The target is the glycine cleavage system H protein from Paramagnetospirillum magneticum.

Target sequence: MSSKRFTKDHEWIEVDGDVGTVGISDYAQHALGDVVFVEVPEPGRVVAKGAEAAVVESVKAASEVYSPVSGTVTAGNQAIVDQPGLVNEAAEGAAWFFKLTLSNPGEVADLMDQAAYDAYLKTLE

Starting binder: DDDDDDDLDEEEARPLIARIRRRLARRYRRFARRFGRDAALRLFVPFYRRVFLAKRRRRYDRLEDVLEDLERRVDRIERAA

Modelled complex:
Amino acid sequence: MSSKRFTKDHEWIEVDGDVGTVGISDYAQHALGDVVFVEVPEPGRVVAKGAEAAVVESVKAASEVYSPVSGTVTAGNQAIVDQPGLVNEAAEGAAWFFKLTLSNPGEVADLMDQAAYDAYLKTLE
Amino acid sequence: DDDDDDDLDEEEARPLIARIRRRLARRYRRFARRFGRDAALRLFVPFYRRVFLAKRRRRYDRLEDVLEDLERRVDRIERAA
């Protein structure tokens, strides 16, 4: 069912056709703690792979969310802007951060699948 | 040079922002223990947003106002309970 791909910075992307949905992993939300502020990109913004696209802040830390791939943003998730705590509850589902139209679909192949990401997490202990 | 002043202000502001965030975090945790996470998020989220915006706009002079407003409001609620 899930075909999520992950970055080493704990972003995930799930691709359906030429549209990607981006969020942060459950590992990331757990490490952050209570999320209190989210900023998402506006529709129409062009982002490059690895570029800063969103902001997530918890009680104890602030972090950038980098885009896993290049594309044009089609939606930001207003629900998590209005209720940042949803990130803690549904990080890999309803609390997605933004959607984009992929400009370079080949970039997805560079990302870790779930098994590779799980192995990567074990190296962090 | 506003650019030179902005660079100096940013470097000076880093410890201030850290202190403000530590105080926010301490008050948040205490508040959440008494009144629950949902109530704490509703109260504190606007203040975290104000800190973020002040930082982005390099309005470091506004950071103490944010903290003062928050502490006054939290104190009122905690005393009433």

All structures and binding outcomes described here were predicted by computation, not measured.

## Candidate 1: Y28V

In the starting design, which served as the first parent, Y28 on binder helix 2 hydrogen-bonded to target D34 and lay against D34 and V59. With Y28V, the design was predicted to bind more weakly. No reliable bound structure emerged. Valine probably lacked the reach to replace the ring, and it had no hydroxyl to offer D34.

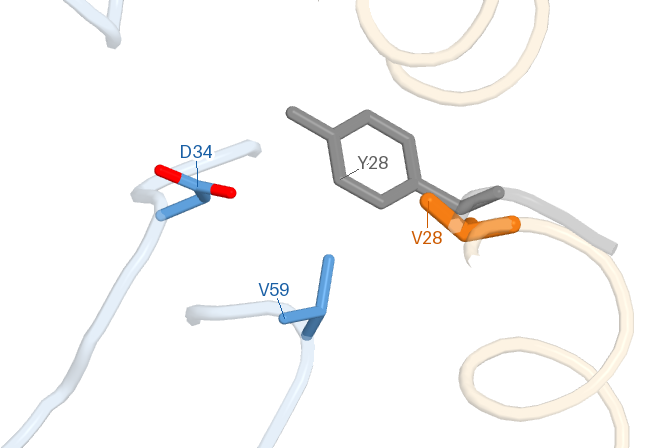
Y28V beside target D34 and V59, with the old side chain in gray, the new one in orange and target residues in blue. The close-ups each come from a single predicted structure, whose polar contacts are dashed; the discussion ignores those that don't recur across predictions.

## Candidate 2: R37M

R37, on binder helix 3, rested against target D34 and formed a salt bridge with it. The R37M candidate was expected to be a weaker binder, and its placement on the target was uncertain. Methionine is long and flexible but neutral, so the missing charge was a likely cause.

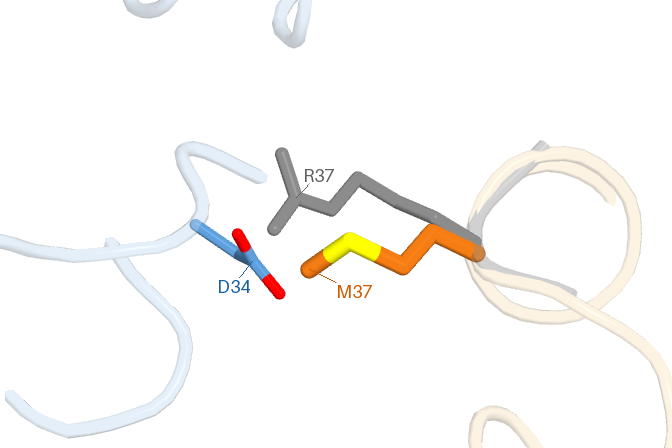
R37M laid onto the parent's pose, near target D34.

## Candidate 3: R49N

R49N shortened a side chain on binder helix 3 that had leaned on target F37. Predicted binding was weaker, with no dependable pose to inspect. Arginine can lie along an aromatic ring, and asparagine may have been too short to do so.

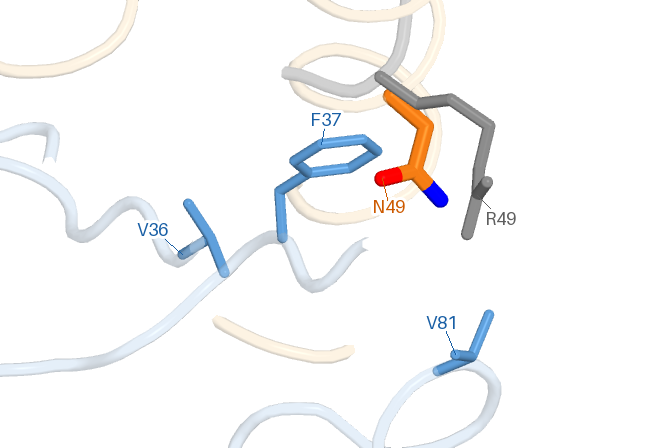
R49N with target V36, F37 and V81.

## Candidate 4: R37N+V45W

Two residues on binder helix 3 changed together: R37, the salt-bridge partner of target D34, and V45, which sat against target V36 and P84. This candidate was predicted to bind more weakly and could not be placed with confidence. The lost charge, the bulk of tryptophan or both could have been responsible.

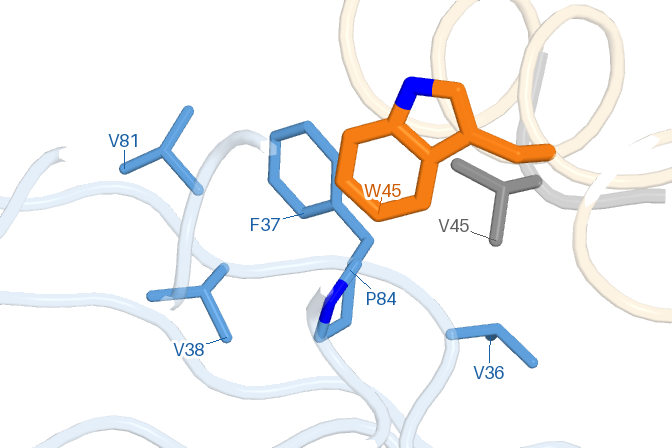
V45W laid onto the parent's pose, among target V36, F37, V38, V81 and P84.

## Candidate 5: F52D

The ring of F52, on binder helix 3, covered target F37, E39 and V55. F52D was expected to give a weaker binder, and its contacts could not be reliably assigned. Aspartate removed nonpolar surface and brought a negative charge toward target E39 and E57, both plausibly unfavorable changes.

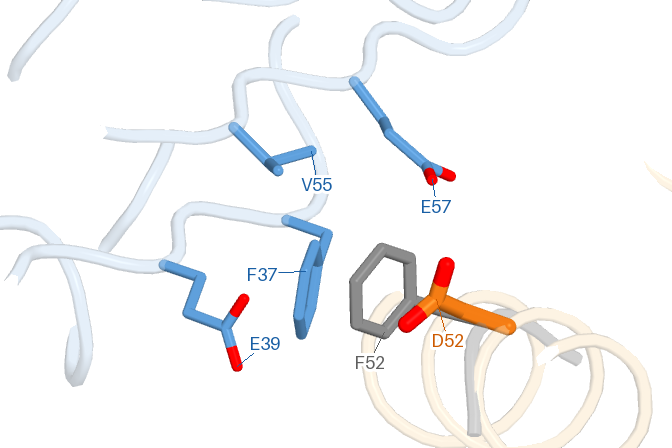
F52D laid onto the parent's pose, with target F37, E39, V55 and E57.

## Candidate 6: F52R

F52R put a positive side chain where the same ring had met target F37, E39 and V55. The design was predicted to bind about as well as the parent, which was retained. R52 still touched F37 and formed a salt bridge with target E57, while binder V45 lost contact with target P84. The new charge pair may have roughly offset the lost packing.

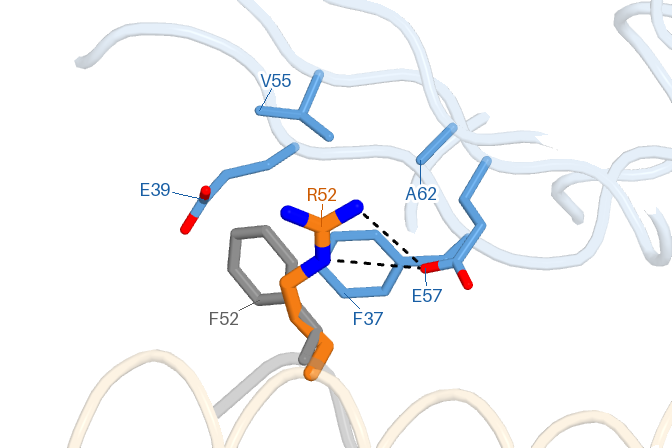
F52R with target F37, E39, V55, E57 and A62.

## Candidate 7: R56N

Farther along binder helix 3, R56 formed a salt bridge with target E39. The R56N candidate was predicted to bind more weakly. Its bound arrangement was unresolved, but a short, neutral amide presumably could not replace the attraction to E39.

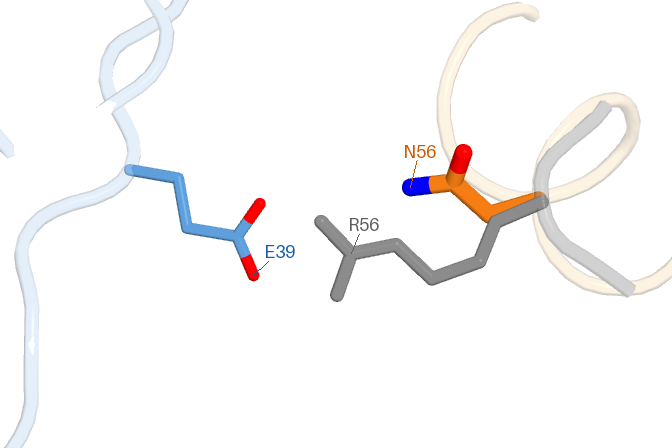
R56N near target E39.

## Candidate 8: A32K

A32, on binder helix 2, had no consistent contact with the target. With A32K, the design was expected to be a stronger binder, and it became the parent. K32 reached target D34 and formed a salt bridge. That gain apparently outweighed the loss of a hydrogen bond from binder Y48 to the backbone of target V59.

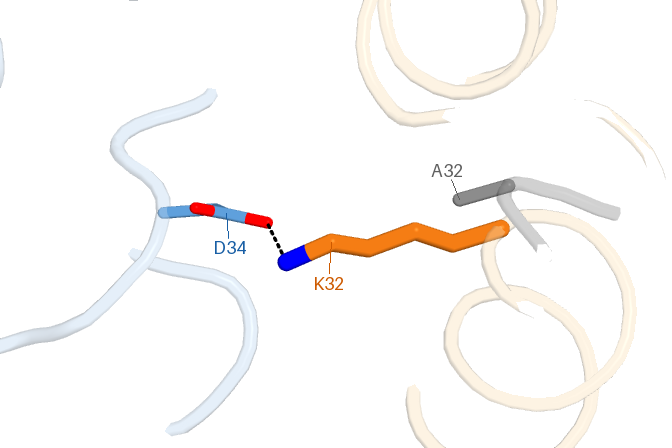
A32K near target D34.

## Candidate 9: L41Q+F52Y

On binder helix 3, L41 only grazed target V35, V36 and G85, while F52 lay over target F37, E39 and V55. The L41Q+F52Y candidate was predicted to bind far more tightly, and both mutations were carried forward.

Q41 hydrogen-bonded to the backbones of V35 and G85. Y52 stayed against F37 and E39 and added a hydrogen bond to E39. Each mutation seemed to supply a polar group where the target had a partner available, but neither was tried alone, so the credit could not be divided.

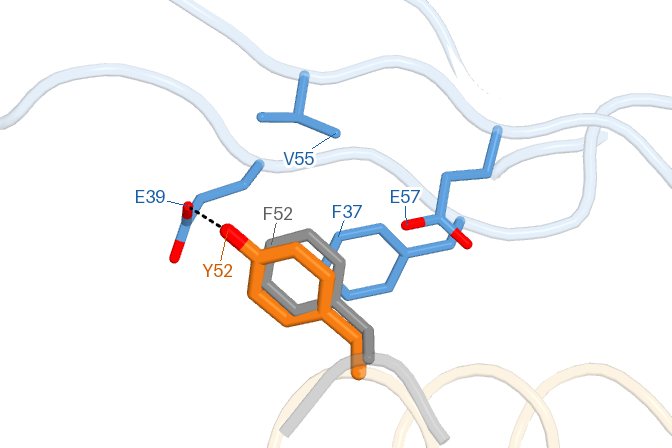
F52Y with target F37, E39, V55 and E57.

## Candidate 10: Q41N

Q41N kept the binder amide that had bonded to the backbones of target V35 and G85, but shortened its side chain by one carbon. The result was expected to be a far weaker binder, and no trustworthy pose was obtained. Backbone groups have little freedom to move toward a partner, so glutamine's extra reach probably mattered.

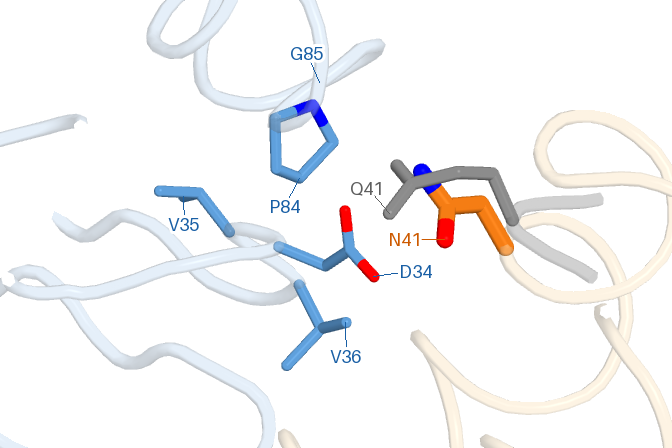
Q41N with target D34, V35, V36, P84 and G85.

## Candidate 11: R29E

R29E reversed the charge of a residue on binder helix 2 that only brushed target V59. This candidate was predicted to bind more tightly and took over as parent. E29 made equally little contact, although binder K55 gained a salt bridge with target E57. The local contacts did not explain the improvement, which may have been indirect.

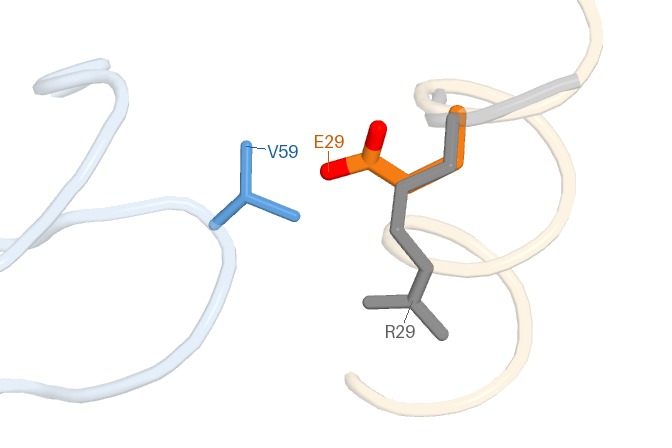
R29E near target V59.

## Candidate 12: L53Y

L53, on binder helix 3, made no lasting contact with the target. The L53Y design was expected to be a stronger binder, and the mutation was kept. Y53 settled against target F37 and hydrogen-bonded to target E39. Tyrosine likely suited this spot because it offered a ring to the aromatic neighbor and a hydroxyl to the acidic one.

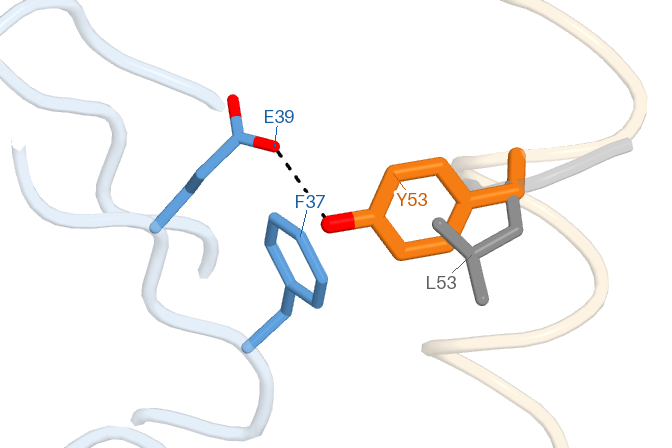
L53Y with target F37 and E39.

## Candidate 13: A25G+E71N

A25, on binder helix 2, scarcely reached target V59, and E71, on binder helix 4, had no regular target partner. A25G+E71N left predicted binding about the same, and neither mutation was adopted. G25 remained at the margin of V59 and N71 found no steady partner, suggesting that both positions contributed little to the interface.

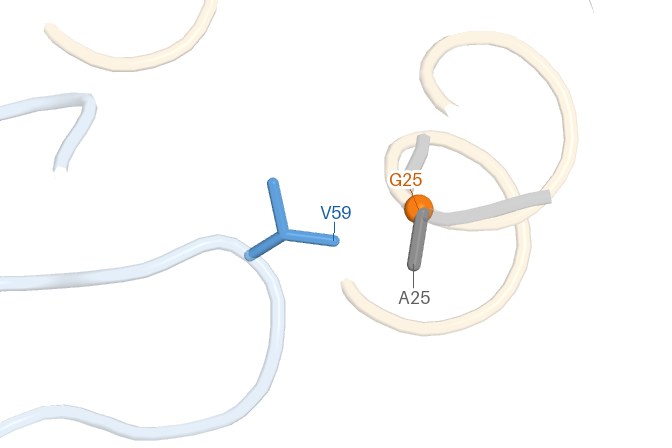
A25G, from the A25G+E71N pair, near target V59.

## Candidate 14: A25G

On its own, A25G removed the binder methyl group that had skimmed target V59. The design was expected to bind much like the parent, which stayed in place. G25 also made only glancing contact. This result argued against large, opposing effects having canceled in the preceding pair.

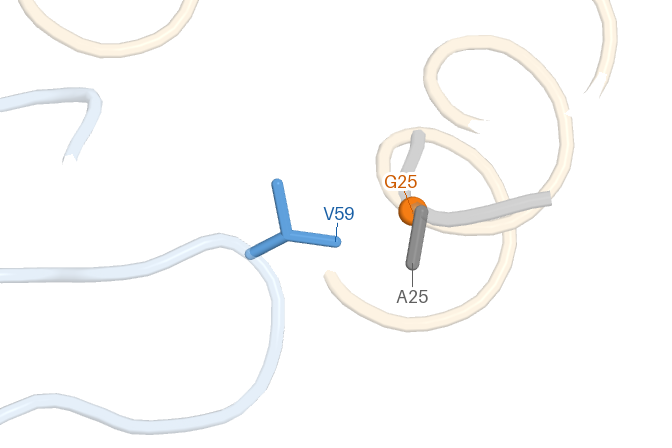
A25G alone, near target V59.

## Candidate 15: Y28H

In this parent, binder Y28 hydrogen-bonded to target D34 and nestled against D34, V36 and V59. The Y28H candidate was predicted to bind far more weakly. H28 kept only the V59 contact, while binder R37 picked up contact with target N88. Although histidine is aromatic and can form hydrogen bonds, it appeared too short to span the site as tyrosine had.

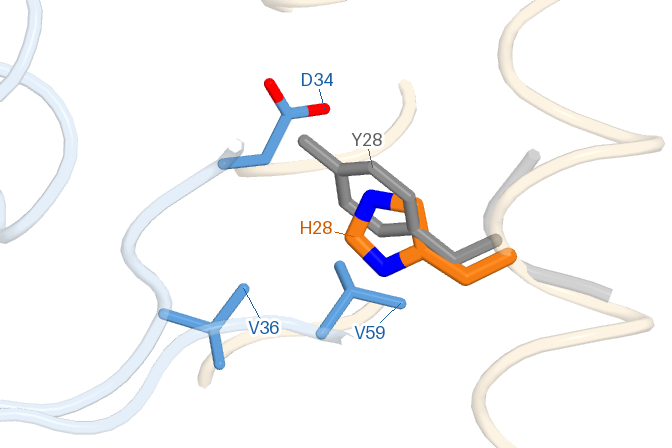
Y28H with target D34, V36 and V59.

## Candidate 16: V45Y+Y48F

On binder helix 3, V45 touched target V36 and P84, and Y48 touched target V36 and V59. With V45Y+Y48F, the design was expected to be a weaker binder.

Both new rings kept those partners, and Y45 added a hydrogen bond to the backbone of target D82. Elsewhere, binder R21 gained packing against target E57, but binder R49 lost its hydrogen bond to the backbone of target V81. The larger Y45 may have disturbed R49, one helical turn away, though the effect of Y48F could not be separated out.

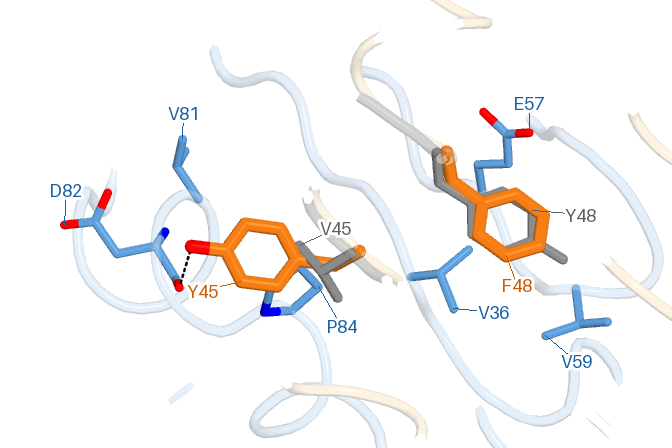
V45Y+Y48F with target V36, E57, V59, V81, D82 and P84.

## Candidate 17: Q41V

Q41V placed a small nonpolar residue where the binder's glutamine had linked the backbones of target V35 and G85. It was predicted to bind more weakly than the parent. V41 made only faint contact with target D34, V35 and G85. Binder Y48 regained its hydrogen bond to the backbone of target V59, while binder Y52 lost a contact with target V55 present in this parent. As with Q41N, losing glutamine's backbone bonds was the likeliest explanation.

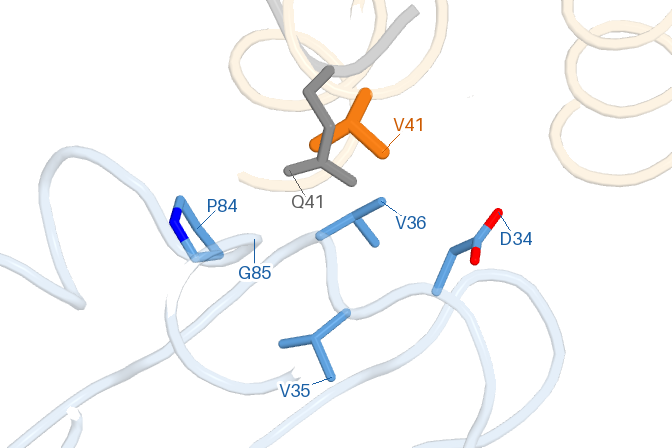
Q41V with target D34, V35, V36, P84 and G85.

## The resulting design and what the target wants

The best design was candidate 12, which carried R29E+A32K+L41Q+F52Y+L53Y. It was predicted to bind far more tightly than the starting binder, with a confidently modeled interface.

Final binder: DDDDDDDLDEEEARPLIARIRRRLARRYERFKRRFGRDAAQRLFVPFYRRVYYAKRRRRYDRLEDVLEDLERRVDRIERAA

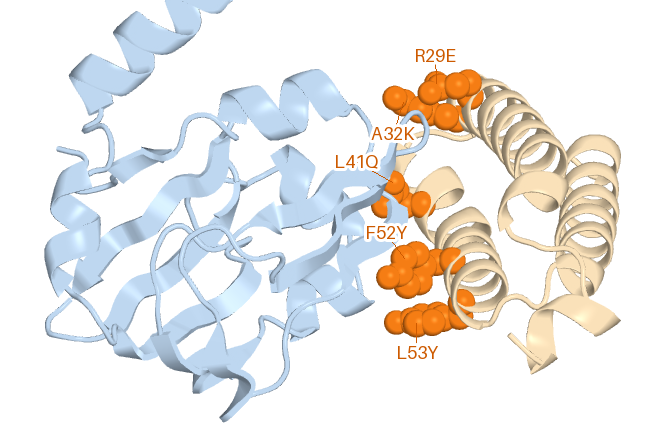
The whole final complex, with the target in pale blue, the binder in pale orange and side chains that differ from the start as orange spheres.

The predictions favored a binder whose helices 2 and 3 covered the target's nonpolar V36, F37, V59 and P84, using Y28, V45, Y48 and the long side chain of R49. Tyrosine suited places where that surface met an acid: binder position 28 beside target D34, and positions 52 and 53 beside target F37 and E39. At binder position 41, the preference was for glutamine, whose amide reached the backbones of target V35 and G85.

Around this center, the predictions favored long, positive side chains facing target acids. Binder K32 paired with D34, R21 and K55 with E57, and R56 with E39. Binder R37, initially paired with target D34, ended up engaging target G85, N88 and E89. Placement seemed to matter more than total charge, since R29E improved predicted binding from the edge of the interface.

The predictions argued against shortening binder residues 28, 41, 49 or 56, removing the charge at 37, or putting aspartate at 52. Large aromatics at binder position 45 also looked doubtful, although they were tried only alongside other mutations.